# How does a minibinder fit the surface of endoribonuclease L-PSP?

The binder covers a largely polar surface of the bacterial endoribonuclease L-PSP, made mostly of helices and neighbouring loops. One helix presents an arginine, glutamines and a glutamate, while exposed backbone groups and small nonpolar patches lie nearby.

Target sequence: MKKYYLTPATLPNWSNYFSQVAVVEKNGIKMIYIAGQVGVDNQKNLVGNGKLRDQVEQTFRNLQTALESVEATIADIIKMNIYVVNYQPEDAEIIGEVLQQYFSMGQLPAMSLIGVQALAEEKFLVEVDAEAVVNGDG

The starting minibinder, 88 residues long, meets this surface with its first two helices and the loop between them: SAGLNPEEVLKQLRLIIRPADPKQPDGEPEQSPEHIARLVARYIRSVGGTLKDAVEATRALVEASKDEPARQALAKKVLAVLEKALAQ

Co-folded model of the target and the binder:
């Protein structure tokens, strides 16, 4: 079993507190654990005008970047948790539209969509963590 | 091309073959064509395709990207890497 931790250059550096990506390799399988991503660029600045859609879109770009750093793609995600500050039913449409940009119909990962009162900073409206699995035997 | 859905494959290839955004100079850097080719081949394999299918799908993206010059240019570089790999 091999275990390693990464902070890709394309993501904000929080390595004094946590890793952006953790990987376990065993028996030709790579299991990938991605820290919760938020709608910031790698300079920790909020992207766009800070609306929910802009933050969800940037969050998924950050997930994609994290996956690419370990030779994986969005299609390799098997589980996600989506946390939305003060979740309203209308937010589901925004989130669903962005999911359709990234995932194939009929191949959606296992997923929780959860309303929360707050995230780590007041400006963050959404956070997404993910788990992916890649066959080494490809 | 054993049952691959062309529309879904193109969607995923557009995500993988992603040029740098010139309007965001501090944004994500463009990945190398060699790295992107590995990601494309891996994705195609994960959905049951072969390296030949990866070449054909990337060629389709080149054709579909004529109105997106930066993506088309990157896709052409990736296609060349995949074609070389298929020939070996």
């Amino acid at each position: 079993m091999k275990k390693y931790y990464l902070t890709p250059a394309t993501l904000p550096n929080w390595s004094n507190y946590f890793s952006q990506v953790a990987v376990v390799e065993k028996n030709g399988i790579k299991m990938i654990y991605i820290a919760g991503q938020v709608g910031v660029d790698n300079q920790k600045n909020l992207v766009g005008n800070g609306k929910l859609r802009d933050q969800v879109e940037q969050t998924f770009r950050n997930l994609q970047t994290a996956l690419e750093s370990v030779e994986a793609t969005i299609a390799d995600i098997i589980k996600m948790n989506i946390y939305v500050v003060n979740y309203q039913p209308e937010d589901a449409e925004i989130i669903g539209e962005v999911l359709q940009q990234y995932f194939s119909m009929g191949q959606l990962p296992a997923m929780s969509l959860i309303g929360v009162q707050a995230l780590a900073e007041e400006k963050f409206l959404v956070e997404v963590d993910a788990e992916a699995v890649v066959n080494g035997d490809g | 091309s054993a049952g691959l859905n062309p529309e879904e494959v193109l969607k995923q290839l557009r995500l993988i073959i992603r040029p740098a955004d010139p309007k965001q100079p501090d944004g994500e850097p463009e990945q190398s064509p060699e790295h992107i080719a590995r990601l494309v081949a891996r994705y195609i394999r994960s959905v049951g395709g072969t390296l030949k299918d990866a070449v054909e799908a990337t060629r389709a993206l080149v054709e579909a990207s004529k109105d997106e010059p930066a993506r088309q240019a990157l896709a052409k570089k990736v296609l060349a890497v995949l074609e070389k790999a298929l020939a070996q």

All structures and binding outcomes here come from computation, and none is measured. Each mutant carries changes to the binder and is compared with the template, meaning the best design so far.

## p.Glu8Arg and p.Ile16Met

Is binding preserved, improved or reduced after p.Glu8Arg and p.Ile16Met? It is predicted to be reduced. In helix 1, Arg8 rests against target Ser104 as the glutamate does, but Met16 only grazes target Thr73, where isoleucine packs. Binder Lys11 and Gln12 also lose their hydrogen bonds to the target backbone. Despite new contacts elsewhere, the helix seems less well seated, and either change could be responsible.

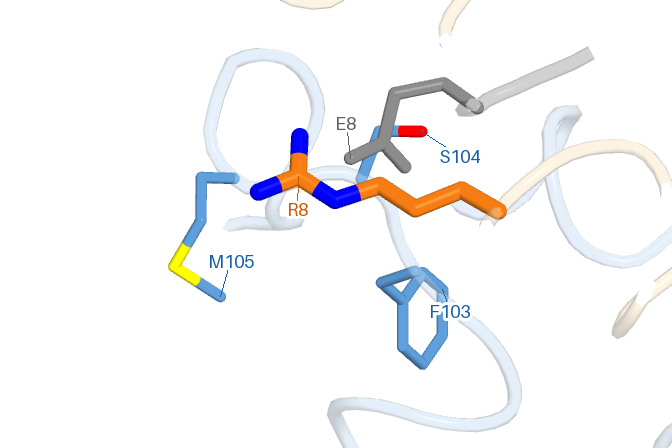
p.Glu8Arg is shown with the old side chain gray, the new one orange, and target Phe103, Ser104 and Met105 blue. Dashes in these pictures mark polar contacts in a single prediction; the text goes by what most predictions agree on, which may be fewer bonds.

## p.Lys11Arg and p.Gln31Ile

What do p.Lys11Arg and p.Gln31Ile mean for target engagement? Probably no change, according to the prediction. In helix 1, Arg11 keeps lysine's hydrogen bond to the backbone of target Gln100 but loses target Phe103 and Gln101. In the loop, Ile31 lies against target Glu68, which glutamine hardly reaches. Gains and losses may cancel, and neither change is kept.

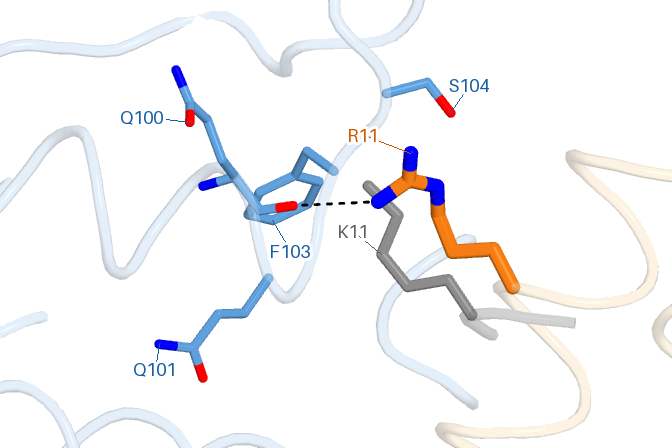
p.Lys11Arg appears beside target Gln100, Gln101, Phe103 and Ser104.

## p.Leu15Val

Does p.Leu15Val raise binding? It doesn't; predicted binding is flat. This helix 1 residue keeps its backbone hydrogen bond to target Gln64 and its contact with target Tyr102. The shorter, branched valine also meets target Ile74, but with no clear benefit here, so the template keeps leucine.

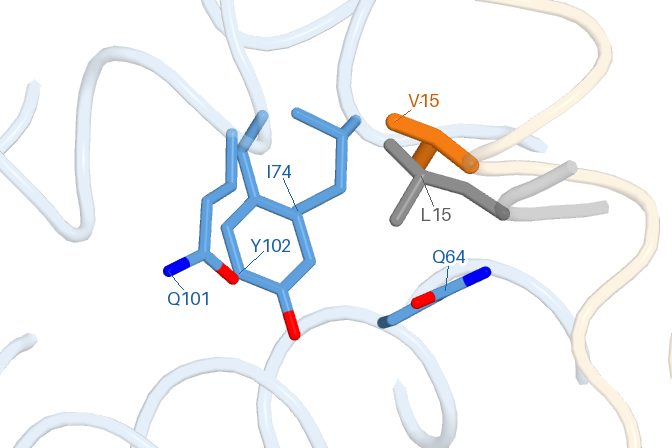
p.Leu15Val sits among target Gln64, Ile74, Gln101 and Tyr102.

## p.Leu39Asn and p.Arg45Leu

Would a mutant with p.Leu39Asn and p.Arg45Leu be preferred over the template? No, the template is predicted to bind far better. The mutant cannot be placed reliably on the target. In the template's helix 2, Leu39 nestles against target Glu68, Glu71 and Thr73, whereas Arg45 only brushes target Gly138. Losing leucine's nonpolar packing is the likelier cause, though the changes are not tested separately.

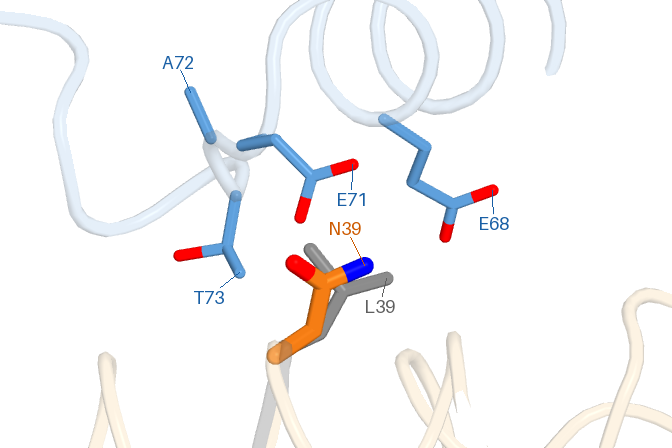
p.Leu39Asn is overlaid on the template's pose, near target Glu68, Glu71, Ala72 and Thr73.

## p.Glu28Asp and p.His35Asn

Do p.Glu28Asp and p.His35Asn do anything to binding? Yes, they greatly weaken it in the prediction, leaving no trustworthy pose. The template's loop residue Glu28 forms a salt bridge with target Arg61, and its helix 2 residue His35 hydrogen-bonds to target Glu71 and the backbone of target Glu68. Both replacements are shorter and may not reach those partners.

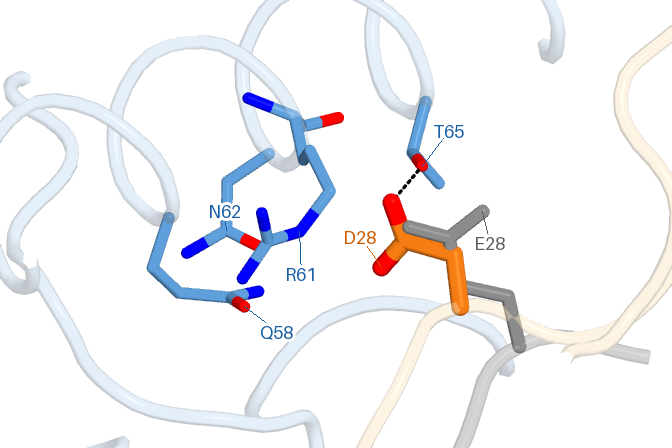
p.Glu28Asp is drawn with target Gln58, Arg61, Asn62 and Thr65.

## p.Arg42Phe

Is binding preserved, improved or reduced after p.Arg42Phe? Predicted binding is sharply reduced. In helix 2, Arg42 pairs its charge with target Asp76 and leans on target Val134. Phenylalanine offers neither charge nor side-chain hydrogen bonds, which may explain why the mutant finds no dependable position.

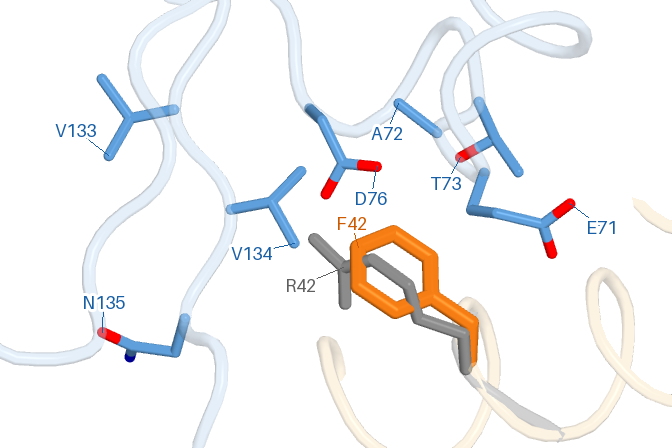
p.Arg42Phe is overlaid on the template's pose, near target Glu71, Thr73, Asp76 and Val134.

## p.Glu8His and p.Gln31Arg

What do p.Glu8His and p.Gln31Arg mean for engagement? It is probably stronger, by the prediction. His8 keeps the contact with target Ser104 and extends to target Gln107. Arg31 turns a glancing contact with target Glu68 into a salt bridge, and binder Gln24 gains a hydrogen bond to target Gln58. Either change could supply the benefit, and both enter the template.

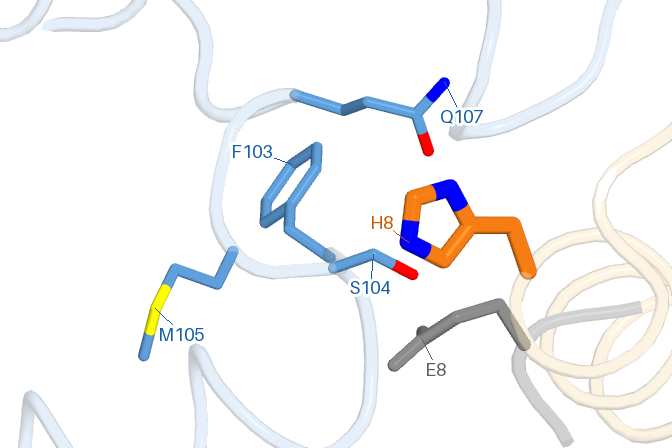
p.Glu8His appears beside target Phe103, Ser104, Met105 and Gln107.

## p.Leu15Val alongside His8 and Arg31

Does p.Leu15Val raise binding in this template? It does, in the prediction. Valine again adds target Ile74 to leucine's partners, target Gln64 and Tyr102. This time the binder's loop adjusts too: its Gln24 trades target Gln58 for Arg61, and its Asp26 meets target Asp41 despite their like charges. The local contacts match those of the earlier valine mutant, so the benefit seems to depend on the surrounding design. Val15 is carried forward.

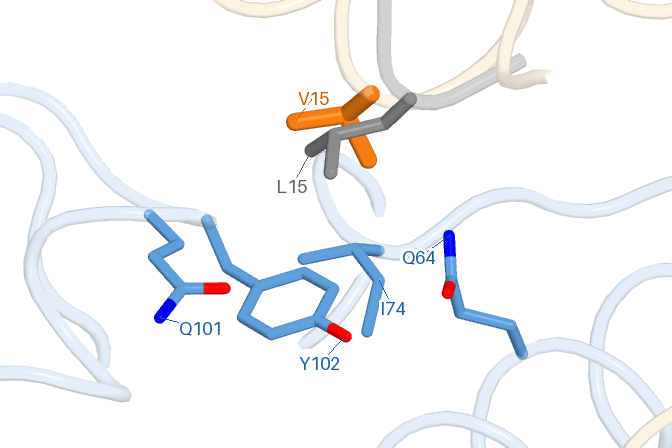
p.Leu15Val is shown against target Gln64, Ile74, Gln101 and Tyr102.

## p.Gln12Trp

Would the p.Gln12Trp mutant be preferred? No, the template is expected to bind better. In helix 1, Gln12 touches target Ala75 and hydrogen-bonds to the backbone of target Tyr102. Tryptophan spreads over target Ile74, Ala75, Phe103 and Ser104 and bonds to target Gln107. However, it gives up the backbone bond, and binder Lys11 loses its own to target Phe103. Broader contact apparently fails to repay these losses.

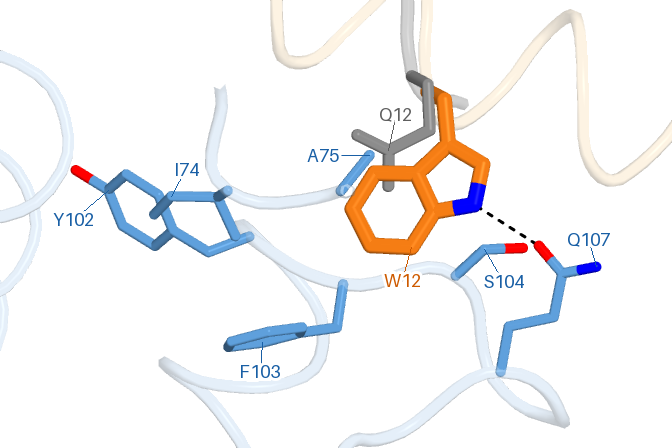
p.Gln12Trp sits among target Ile74, Ala75, Tyr102, Phe103, Ser104 and Gln107.

## p.Asp26His and p.Pro29Asp

Do p.Asp26His and p.Pro29Asp affect binding at all? Yes, they are predicted to weaken it. In the loop, Asp26 uses its backbone to hydrogen-bond with target Asn42, which His26 merely skims. Pro29 rests on target Thr10 and Thr65, whereas Asp29 has no lasting partner. Binder Arg18 also loses its salt bridge to target Glu68, suggesting that the pair disturbs the wider loop.

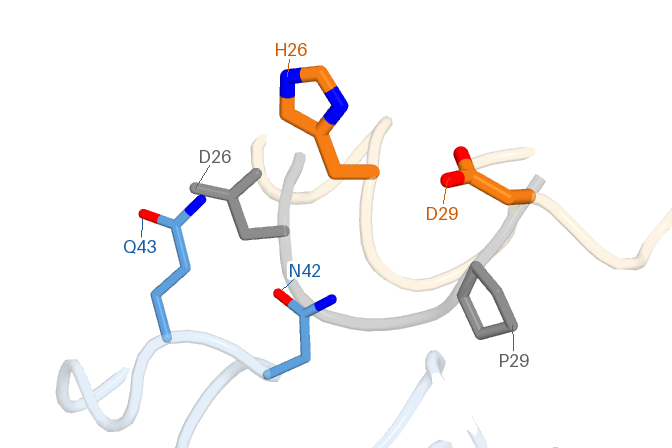
p.Asp26His and p.Pro29Asp appear near target Asn42 and Gln43, with the template overlaid on the mutant's pose.

## p.Gln12Ile

Is binding preserved, improved or reduced after p.Gln12Ile? Computed binding is greatly reduced, and no reliable complex emerges. Isoleucine's side chain cannot reproduce glutamine's hydrogen bond to the backbone of target Tyr102. Tryptophan loses that bond too, so both results point to its importance.

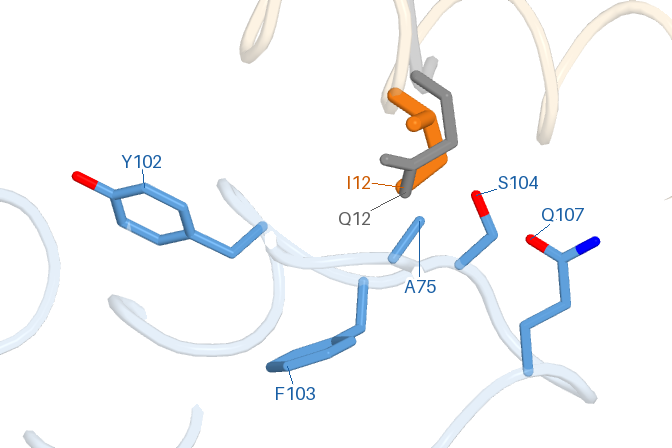
p.Gln12Ile is drawn with target Ala75, Tyr102, Phe103, Ser104 and Gln107.

## p.His8Glu and p.Pro29Lys

What follows for engagement from p.His8Glu and p.Pro29Lys? The prediction is that it probably weakens. Glu8 still meets target Ser104 but lacks histidine's packing and hydrogen bond with target Gln107. Lys29 abandons proline's contacts with target Thr10 and Thr65, and binder Asp21 loses its salt bridge to target Arg61. Either change may contribute.

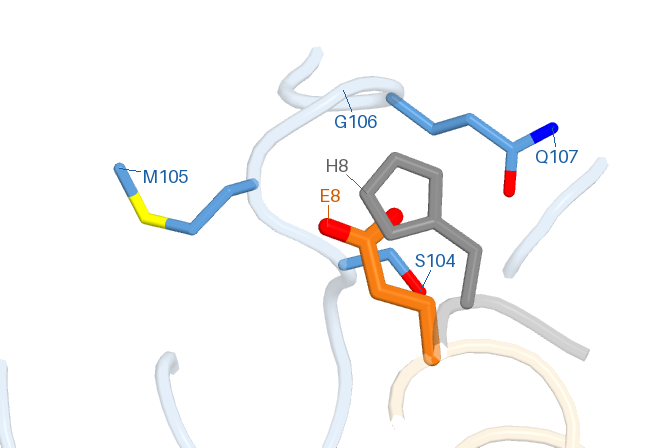
p.His8Glu appears beside target Ser104, Met105, Gly106 and Gln107.

## p.Val15Tyr

Does p.Val15Tyr raise binding? It doesn't; it lowers predicted binding a great deal. Tyrosine lies against target Gln64 but loses the backbone hydrogen bond to it, along with valine's packing on target Ile74 and Tyr102. The binder shifts, and its Lys11 lets go of the target backbone. The ring is probably too large for this site.

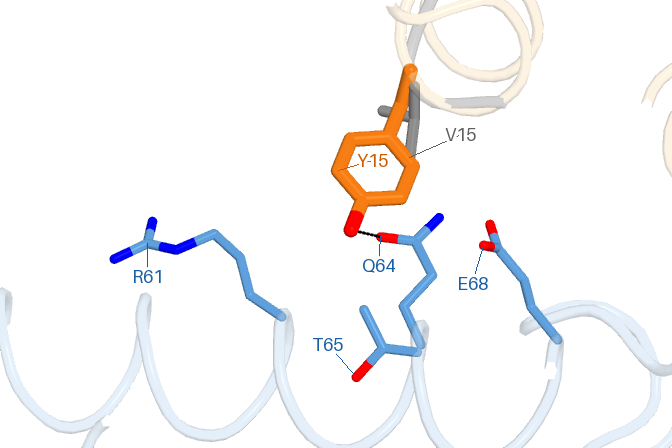
p.Val15Tyr appears near target Arg61, Gln64, Thr65 and Glu68, with the template overlaid on the mutant's pose.

## p.Asp21Pro

Would the p.Asp21Pro mutant be preferred? No, the template has better predicted binding. Loop residue Asp21 forms a salt bridge with target Arg61, while proline makes no stable contact. Binder Gln24 also comes away from target Val47 and Arg61. Both the missing charge and proline's restricted backbone could matter.

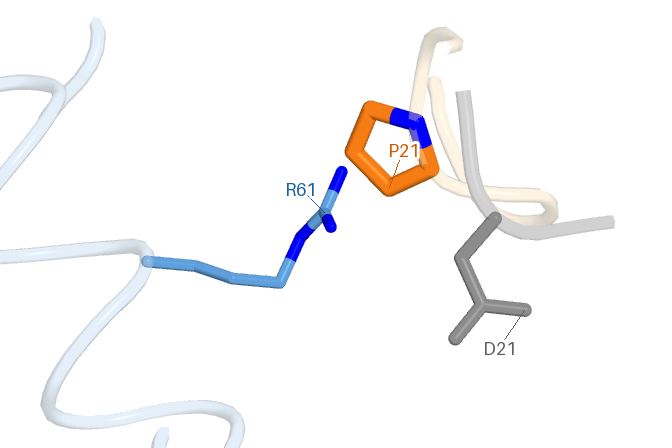
p.Asp21Pro is shown next to target Arg61.

## p.Glu28Phe

Does p.Glu28Phe do anything to binding? Yes, it weakens modelled binding. In this template, Glu28 makes only faint contact with target Asn42, Arg61 and Thr65. Phenylalanine settles against that arginine, which gains a hydrogen bond with binder Gln24 but loses its salt bridge with binder Asp21. The ring may displace a more useful charge pairing.

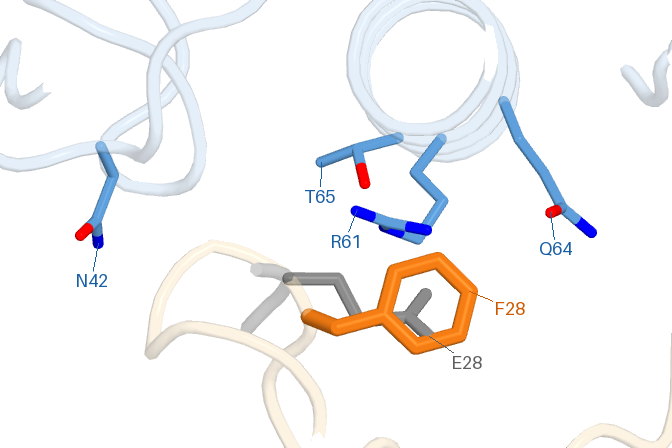
p.Glu28Phe is drawn with target Asn42, Arg61, Gln64 and Thr65.

## p.Arg42Ile

Is binding preserved, improved or reduced after p.Arg42Ile? It is predicted to fall steeply, and the mutant's placement is uncertain. In this template, Arg42 hydrogen-bonds to the backbone of target Glu71. Its partner differs from that in the starting design, but isoleucine fares as poorly as phenylalanine, suggesting a need for a long side chain with a polar or positive tip.

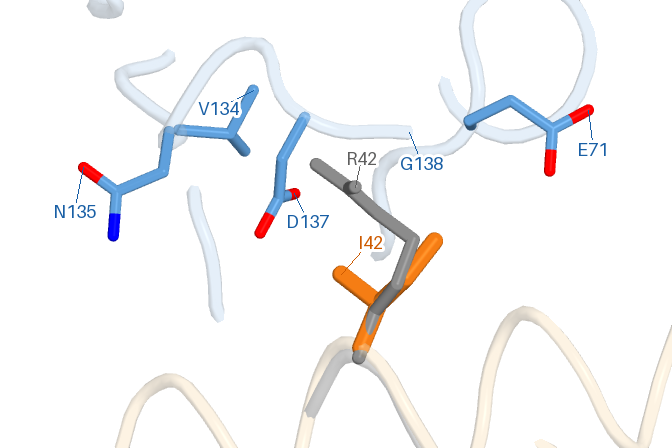
p.Arg42Ile is overlaid on the template's pose, near target Glu71, Val134, Asn135 and Asp137.

## p.Val15Asn and p.Gln24Val

What do p.Val15Asn and p.Gln24Val mean for engagement? The prediction suggests no change. Asn15 loses target Ile74, retains target Gln64 and Tyr102, and adds a hydrogen bond to that tyrosine's backbone. In the loop, Val24 keeps target Val47 but loses target Arg61. The new bond may offset the lost packing, and the template stays as it is.

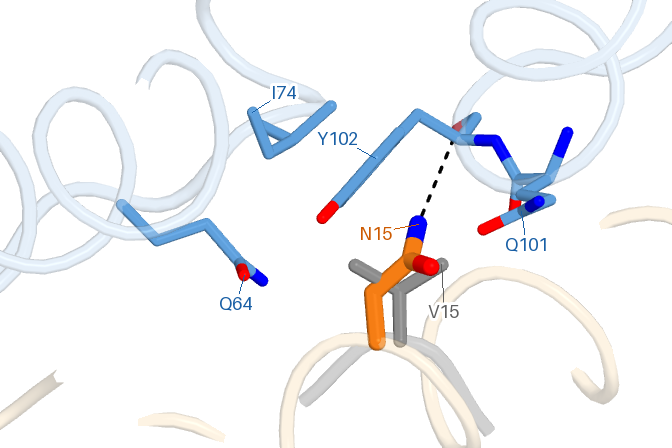
p.Val15Asn sits among target Gln64, Ile74, Gln101 and Tyr102.

## Which design comes out best?

The best design carries p.Glu8His, p.Leu15Val and p.Gln31Arg. It is predicted to bind far better than the starting design, and its interface is modelled with confidence.

Its sequence is: SAGLNPEHVLKQLRVIIRPADPKQPDGEPERSPEHIARLVARYIRSVGGTLKDAVEATRALVEASKDEPARQALAKKVLAVLEKALAQ

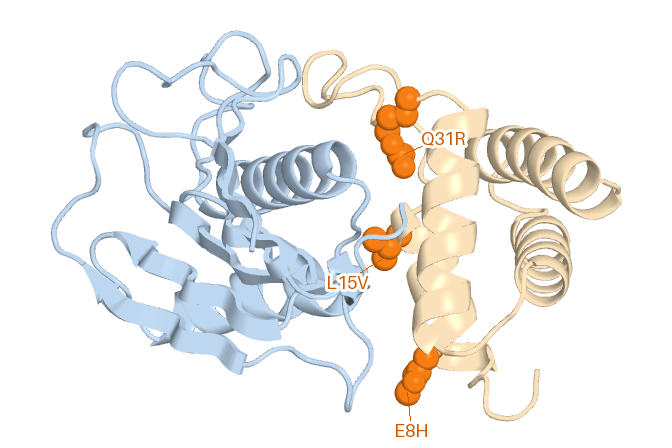
The whole complex shows the target in pale blue and the binder in pale orange, with the side chains from p.Glu8His, p.Leu15Val and p.Gln31Arg as orange spheres.

## What does this target want from a binder?

On helix 1, the predictions favor hydrogen-bond donors, Lys11 and Gln12, that reach the target backbone at Gln100, Tyr102 and Phe103. Binder position 15 suits a compact side chain: valine fits against target Ile74 and Tyr102, and asparagine is tolerated when accompanied by p.Gln24Val. Binder His8 and the loop's Arg31 are favored as a pair, facing target Gln107 and Glu68 respectively.

Elsewhere in the loop, the predictions favor complementary charges, with binder Arg18 at target Glu68 and binder Asp21 at target Arg61. On helix 2 they favor keeping Arg42 near target Glu71. The binder's hydrogen-bonding His35 and its nonpolar Leu39 and Pro29 also look worth keeping, although that evidence comes only from paired changes.

The predictions disfavor large aromatic side chains at binder positions 12, 15 and 28, nonpolar replacements for Gln12 or Arg42, and proline at position 21. On this polar surface, added bulk appears to be a poor trade for a well-placed hydrogen bond or salt bridge.